Side-chain edits in a minibinder directed at the ribonuclease VapC

The binder covers a surface of the bacterial ribonuclease VapC formed by short helical stretches and two proline-containing loops, where nonpolar side chains lie among charged ones.

Target sequence: MITAVDSSVLLDVFLPDPDHGPASAAALRRCLAEGSLIACDVVWAEVAPRFPSEDLVRRAMGELGVAFVAQDEETALLAGSAWRAYRRAGGRRERLVPGFLVGAHARLRADRLLTRDRGFYRRWFRGLRLVEPTP

Starting binder, 87 residues: MARRRRASAAFRREVERLLDSATPDEFLAAVRRFADSNPAFRRSLERYSREDQLQLALLFYGLPVLEVLGPEAYRRLVRRFRGEFRR

Structure prediction before any mutation:
Amino acid sequence: MITAVDSSVLLDVFLPDPDHGPASAAALRRCLAEGSLIACDVVWAEVAPRFPSEDLVRRAMGELGVAFVAQDEETALLAGSAWRAYRRAGGRRERLVPGFLVGAHARLRADRLLTRDRGFYRRWFRGLRLVEPTP
Amino acid sequence: MARRRRASAAFRREVERLLDSATPDEFLAAVRRFADSNPAFRRSLERYSREDQLQLALLFYGLPVLEVLGPEAYRRLVRRFRGEFRR
Repeated sequence: MITAVDSSVLLDVFLPDPDHGPASAAALRRCLAEGSLIACDVVWAEVAPRFPSEDLVRRAMGELGVAFVAQDEETALLAGSAWRAYRRAGGRRERLVPGFLVGAHARLRADRLLTRDRGFYRRWFRGLRLVEPTP
Repeated sequence: MARRRRASAAFRREVERLLDSATPDEFLAAVRRFADSNPAFRRSLERYSREDQLQLALLFYGLPVLEVLGPEAYRRLVRRFRGEFRR
């Protein structure tokens, strides 16, 4: 089983967050044991600033077992489609919100998305299976 | 609870000491001993600022603490030392 993970869950571990860290670490370890973990370009870019070098980002992601899997044309176009639906529903953002890229990548390149933001992905990515950290 | 302790009794005693009384420097020394299985990584880690070393130490030492001693020990460890690297 391939699990995509978003920045919220990874940052709980990397900050670290004492309250959310244990649940997020356990969820990552459980999802890895059930198959593999992946994260897209946007997620890697969002977590990288927490580290003093690129080498350390690679080590931290490697320690968690998170592989880099890039966006492609299909994931980009799906993100654009979800963004159009958001705007047609009255969404006010002027620029594409990064969560559309994360959700589209997960929908097409993974079996599920590990996230703490269930509501956003349920609304804009119908059929995307979601997993949350449980306390 | 005991079922998650596959590390030596020395590791458990060291973590309990860290939670009770260790300074940030003592914590870093413990993490460096734990990282001795990869000396190139340990030497690379030592080149970073003290704040970055503490943050990375909490990441790499904290995960074994969580696995062996559970989430409460992890929370106490993170809270003990988080002020040394908050941004």

The binder's fourth helix spans this surface from target Phe14 to Phe51 and Arg59, while its fifth lies along target Pro16, Pro18 and Pro22. All structures and effects described here are computed predictions, with no experimental confirmation. Each mutant is built from and compared with the reference, the best design up to that point. Edits always name binder residues.

Mutant 1. Tyr48→Lys replaces a ring that rests on target Pro52, Ser53 and Leu56 and hydrogen-bonds to Ser53; Arg82→Met replaces a residue grazing target Pro18. The predicted binding outcome, relative to the reference, is a loss. No reliable pose emerges. Lysine may be unwelcome on a face that already carries arginines, but either edit could be responsible.

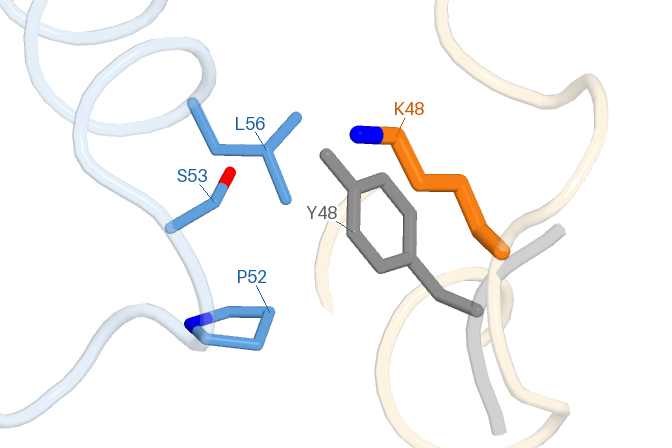
Tyr48→Lys beside target Pro52, Ser53 and Leu56, with the old side chain gray, the new one orange and target residues blue. The close-ups each come from a single predicted structure, whose polar contacts are dashed; the text follows the consensus of the predictions, so the two can differ.

Mutant 2. Phe60→Tyr alters a ring lying against target Arg59, Ala60 and Glu63, and Arg75→Val shortens a side chain touching target Pro22. After these edits, the binder is predicted to hold the target far more loosely than the reference does. Its placement is uncertain. The added hydroxyl may fit poorly, or valine, a weak helix former, may unsettle the fifth helix.

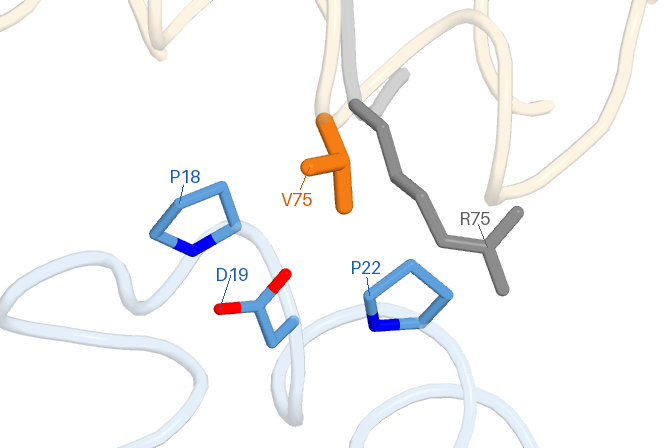
Arg75→Val near target Pro18, Asp19 and Pro22, with the two designs superimposed.

Mutant 3. Leu66→Ala trims a side chain that sits against target Pro22. The computed affinity trails that of the reference by a wide margin, and the complex has no dependable pose. Since the edit stands alone, the leucine itself matters, probably because its bulk covers the proline ring and supports the surrounding binder residues.

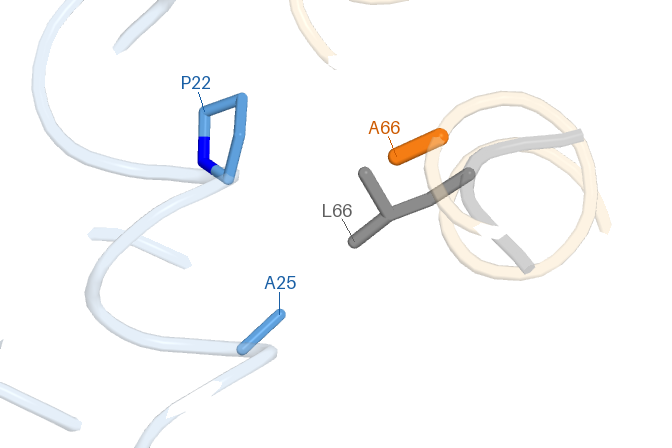
Leu66→Ala beside target Pro22 and Ala25.

Mutant 4. Leu56→Met changes the binder's contact with target Phe51 and Leu56, while Arg75→Phe changes a contact with target Pro22. Predicted binding is impaired, and the binder cannot be placed with confidence. Methionine may fit less snugly than branched leucine, and phenylalanine removes a positive charge near the target's acidic loop, although these effects are not separated.

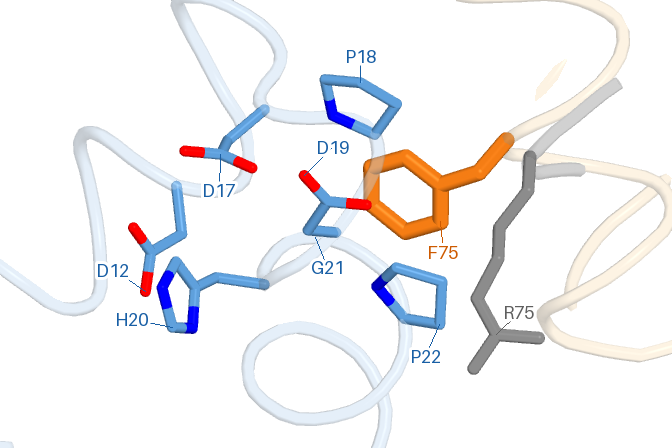
Arg75→Phe near target Asp17, Pro18, Asp19 and Pro22, with the two designs superimposed.

Mutant 5. Asp52→Ile replaces a residue touching target Pro52, and Tyr74→Trp enlarges a ring lying over target Gly21 and Pro22. Against the reference, the modelled outcome is a loss of binding. With no trustworthy pose, the cause remains open, but making both positions larger and more hydrophobic evidently brings no benefit.

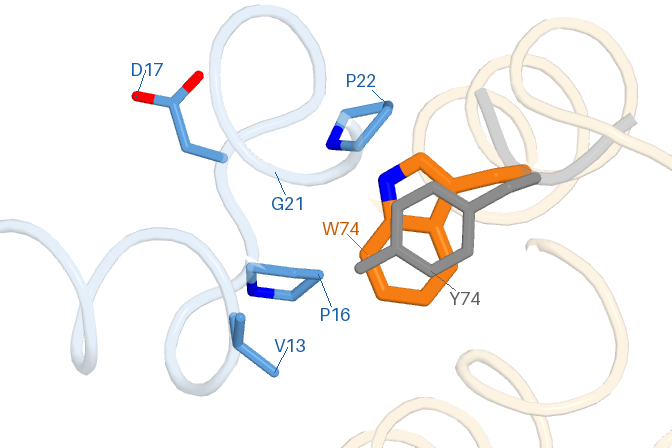
Tyr74→Trp near target Val13, Pro16, Gly21 and Pro22.

Mutant 6. Phe60→Val removes the ring that covers target Arg59, Ala60 and Glu63. The binder is expected to grip the target more loosely than the reference does. Valine only brushes Arg59. New contacts from binder Leu63, Leu66 and Arg82 to target Leu64, Ala25 and Pro16, respectively, do not compensate, which suggests that this site needs the reach and flat face of phenylalanine.

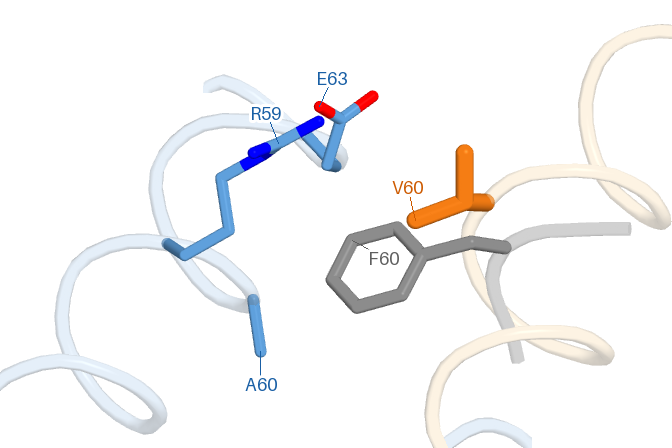
Phe60→Val beside target Arg59, Ala60 and Glu63.

Mutant 7. Leu58→Asp and Val78→Phe both change residues resting on target Pro16, with Val78 also touching Pro18. The predicted affinity falls far below that of the reference, and no reliable pose is found. Burying a carboxylate against proline is likely to be costly, and a large ring may not fit the space valine occupies.

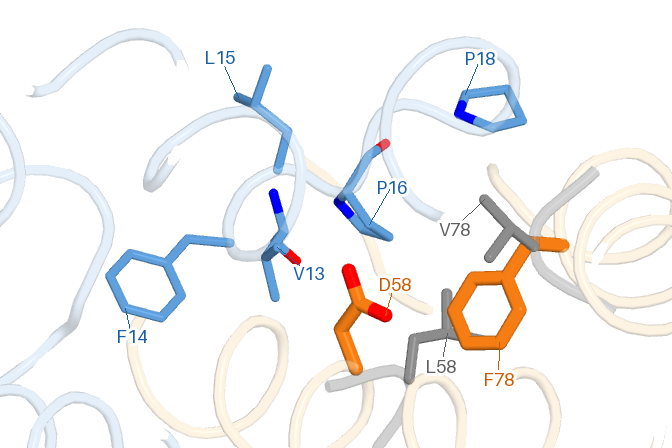
Leu58→Asp and Val78→Phe near target Phe14, Leu15, Pro16 and Pro18, with the two designs superimposed.

Mutant 8. Glu67→Val removes a salt bridge partner of target Arg29, and Val78→Thr adds a hydroxyl where valine meets target Pro16 and Pro18. Modelled binding is severely impaired, leaving the pose unresolved. Threonine keeps valine's shape but may be too polar for the two prolines; valine at position 67 may also weaken the fourth helix.

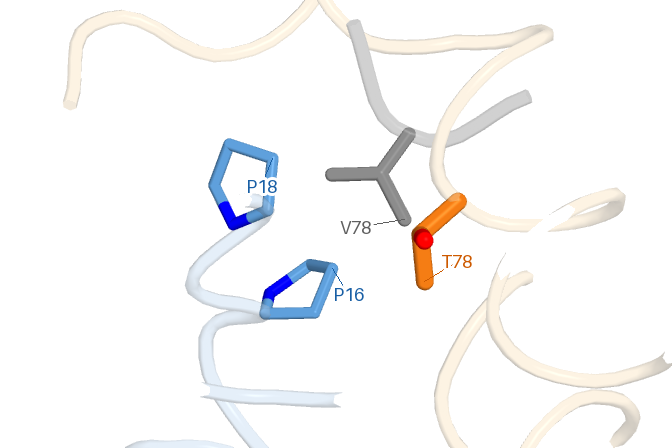
Val78→Thr beside target Pro16 and Pro18.

Mutant 9. Phe60→Gln replaces the ring on target Arg59, Ala60 and Glu63, and Tyr74→Trp enlarges the one on target Gly21 and Pro22. The computed result is a loss of binding relative to the reference. Tryptophan keeps tyrosine's contacts and adds target Pro16 and Pro18, whereas glutamine scarcely reaches Glu63. As in mutant 6, lost coverage at position 60 is a plausible cause, though tryptophan may contribute.

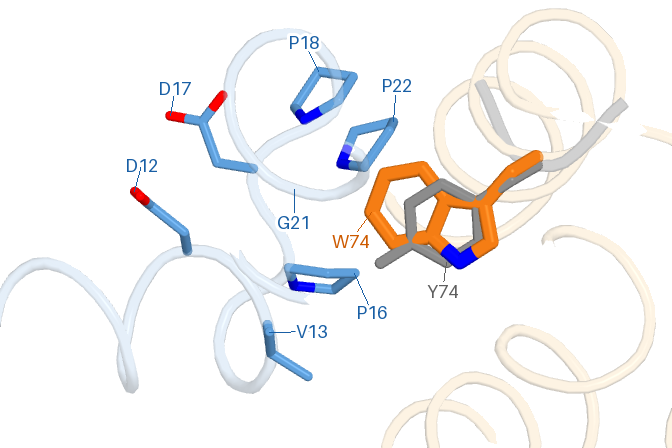
Tyr74→Trp among target Pro16, Pro18, Gly21 and Pro22.

Mutant 10. Ser44→Glu charges a position with no steady target contact, and Phe85→Tyr modifies a ring resting on target Pro16. The binder is now predicted to hold the target more tightly than the reference does. Glu44 lies near the similarly charged target Asp55, and Tyr85 has no consistent partner, so the contacts do not explain the gain. Both edits enter the reference.

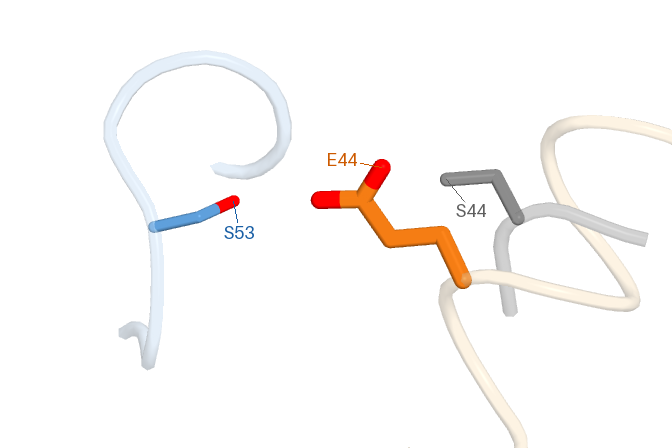
Ser44→Glu near target Ser53.

Mutant 11. Leu45→Phe enlarges a residue without a steady target contact; Tyr48→Glu replaces the ring that touches target Pro52 and Leu56 and hydrogen-bonds to Ser53. The expected affinity trails that of the reference. Glu48 retains only Pro52, and Phe45 finds no partner on the target. The larger residue may crowd the binder's own helices, but the pair leaves this unproven.

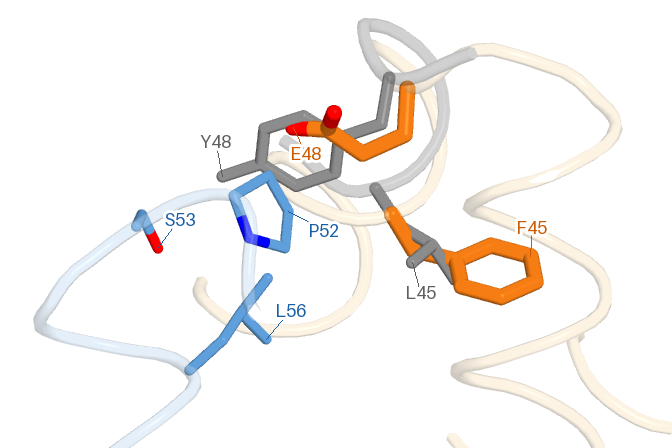
Leu45→Phe and Tyr48→Glu near target Pro52, Ser53 and Leu56.

Mutant 12. Asn38→Arg changes a residue that skims target Arg59, and Phe41→Arg changes one lying against target Leu56 and Arg59. Predicted binding is essentially preserved. Arg38 makes no lasting contact, while Arg41 still leans on Arg59 despite their like charges. Its long aliphatic stem may partly substitute for the ring. The reference is unchanged.

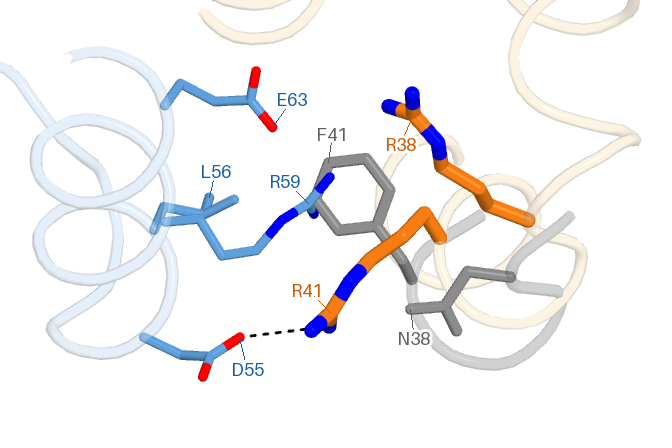
Asn38→Arg and Phe41→Arg near target Asp55, Leu56, Arg59 and Glu63.

Mutant 13. Glu67→Tyr and Arg87→Leu replace residues that, in the current reference, only lightly touch target Arg29 and Arg50, respectively. The predicted outcome is a large loss of binding, with no dependable pose. Such light contacts explain little, although this is the second steep decline to accompany an uncharged residue at position 67.

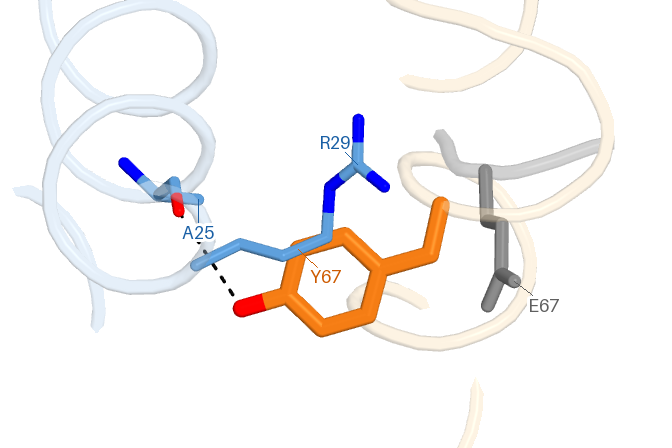
Glu67→Tyr beside target Ala25 and Arg29.

Mutant 14. Leu19→Ala shortens a residue in the first helix that has no steady target contact. The modelled binder holds on more tightly than the reference does. Ala19 also makes no contact, but binder Met1 gains a backbone hydrogen bond to target Glu63. Binder Gln55 exchanges hydrogen bonds to the backbone of target Phe14 and Arg50 for one to that of Leu15. The effect is presumably indirect, through a small adjustment of the fold, and the edit is carried forward.

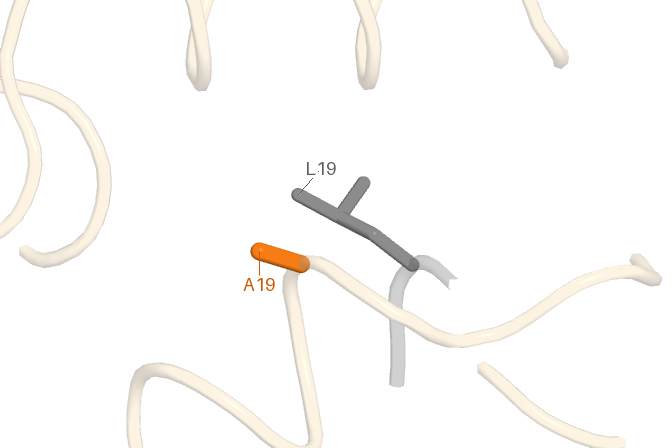
Leu19→Ala with the two designs superimposed and no target residue close enough to draw.

Mutant 15. Pro24→Val and Pro64→Val replace prolines in the second and fourth helices, neither in steady contact with the target. The computed affinity exceeds that of the reference. Neither valine engages the target, but binder Leu63 now meets target Val13 and Tyr85 hydrogen-bonds to the backbone of target Leu15, while Phe41 leaves target Leu56. Restoring backbone amide hydrogens may make the helices more regular, though neither edit can be credited alone. Both join the reference.

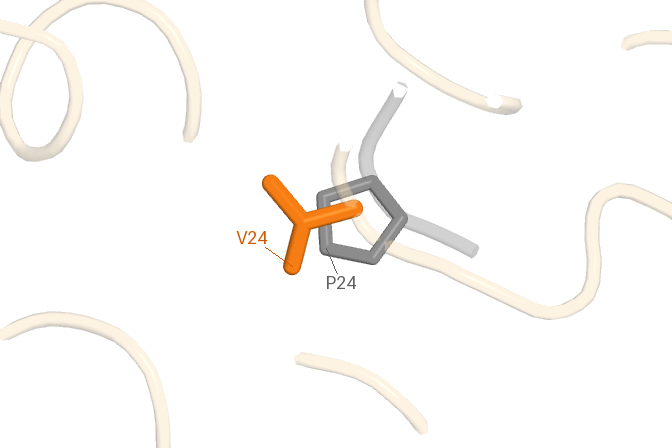
Pro24→Val, with no target residue close enough to draw.

Mutant 16. Tyr48→Glu, now alone, replaces the ring that touches target Pro52 and Leu56 and hydrogen-bonds to Ser53. Binding is predicted to stay about the same. Glutamate keeps both packing contacts without the hydrogen bond, and binder Glu67 loses its salt bridge to target Arg29. Neither polar interaction appears essential here. The result casts suspicion on Leu45→Phe in mutant 11, although the reference has since changed. The edit is not kept.

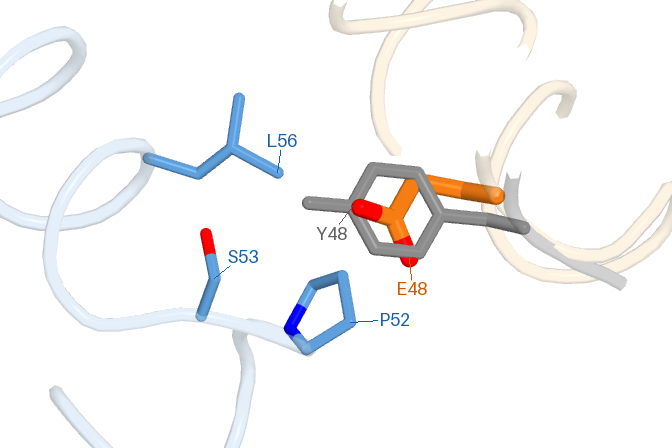
Tyr48→Glu beside target Pro52, Ser53 and Leu56.

Mutant 17. Asn38→Asp charges a residue that now has no steady target contact, and Tyr48→Glu again replaces the ring on target Pro52, Ser53 and Leu56. The computed binding outcome is a wash. Asp38 forms a salt bridge with target Arg59, Glu48 touches only Pro52, and binder Tyr85 loses its hydrogen bond to target Leu15. The exposed ion pair may merely offset these losses, and the reference stands.

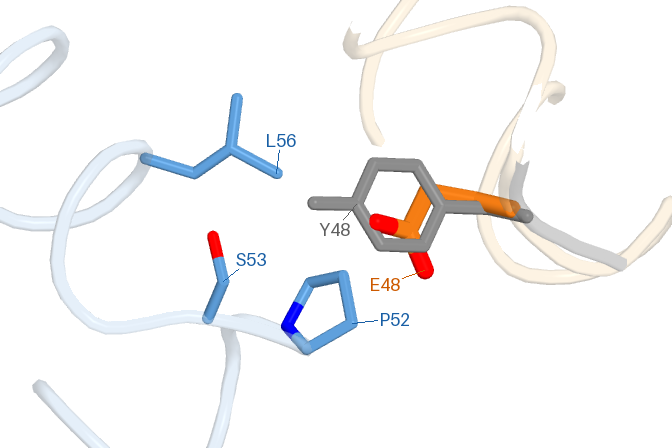
Tyr48→Glu near target Pro52, Ser53 and Leu56, in the mutant that also carries Asn38→Asp.

The best design overall is mutant 15, which carries Leu19→Ala, Pro24→Val, Ser44→Glu, Pro64→Val and Phe85→Tyr. Its predicted binding is far better than that of the starting binder, and its interface is modelled with confidence. In this complex Glu44 forms a salt bridge with target Arg59.

Final sequence: MARRRRASAAFRREVERLADSATVDEFLAAVRRFADSNPAFRRELERYSREDQLQLALLFYGLVVLEVLGPEAYRRLVRRFRGEYRR

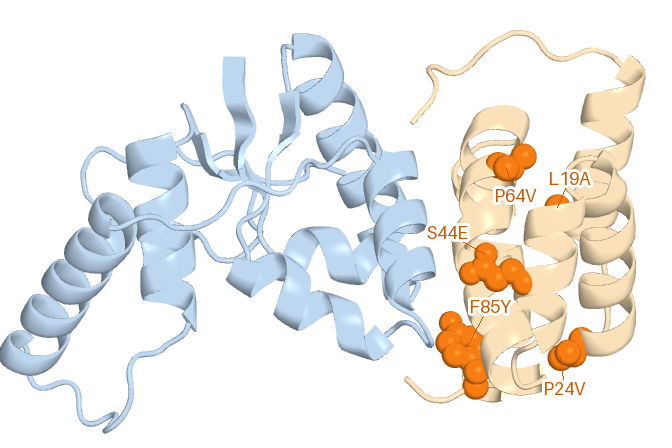
The final complex, with the target pale blue, the binder pale orange and side chains that differ from the start as orange spheres.

The predictions favor a binder that covers this target's prolines and nonpolar patches with closely fitting side chains. Single edits give the firmest support to a bulky aliphatic residue at position 66, against target Pro22, and to phenylalanine at 60, against target Arg59 and Ala60. Paired edits suggest keeping Leu58 and the compact, nonpolar Val78 on target Pro16, Leu56 on target Phe51, and Tyr74 and Arg75 on target Pro22. Binder Leu59 and Leu63 cover target Phe14 and Val13 but are untested.

Around this core, the predictions favor glutamate at 67, facing target Arg29, and Glu44 together with Tyr85. Positions 38, 41 and 48 tolerate some charged replacements without gain. Edits away from the contact surface also help, namely alanine at 19 and the paired replacement of helical prolines at 24 and 64. The changes to avoid are shrinking residues 60 or 66 and, less certainly, adding polarity or bulk against target Pro16 and Pro18 or removing the acid at 67.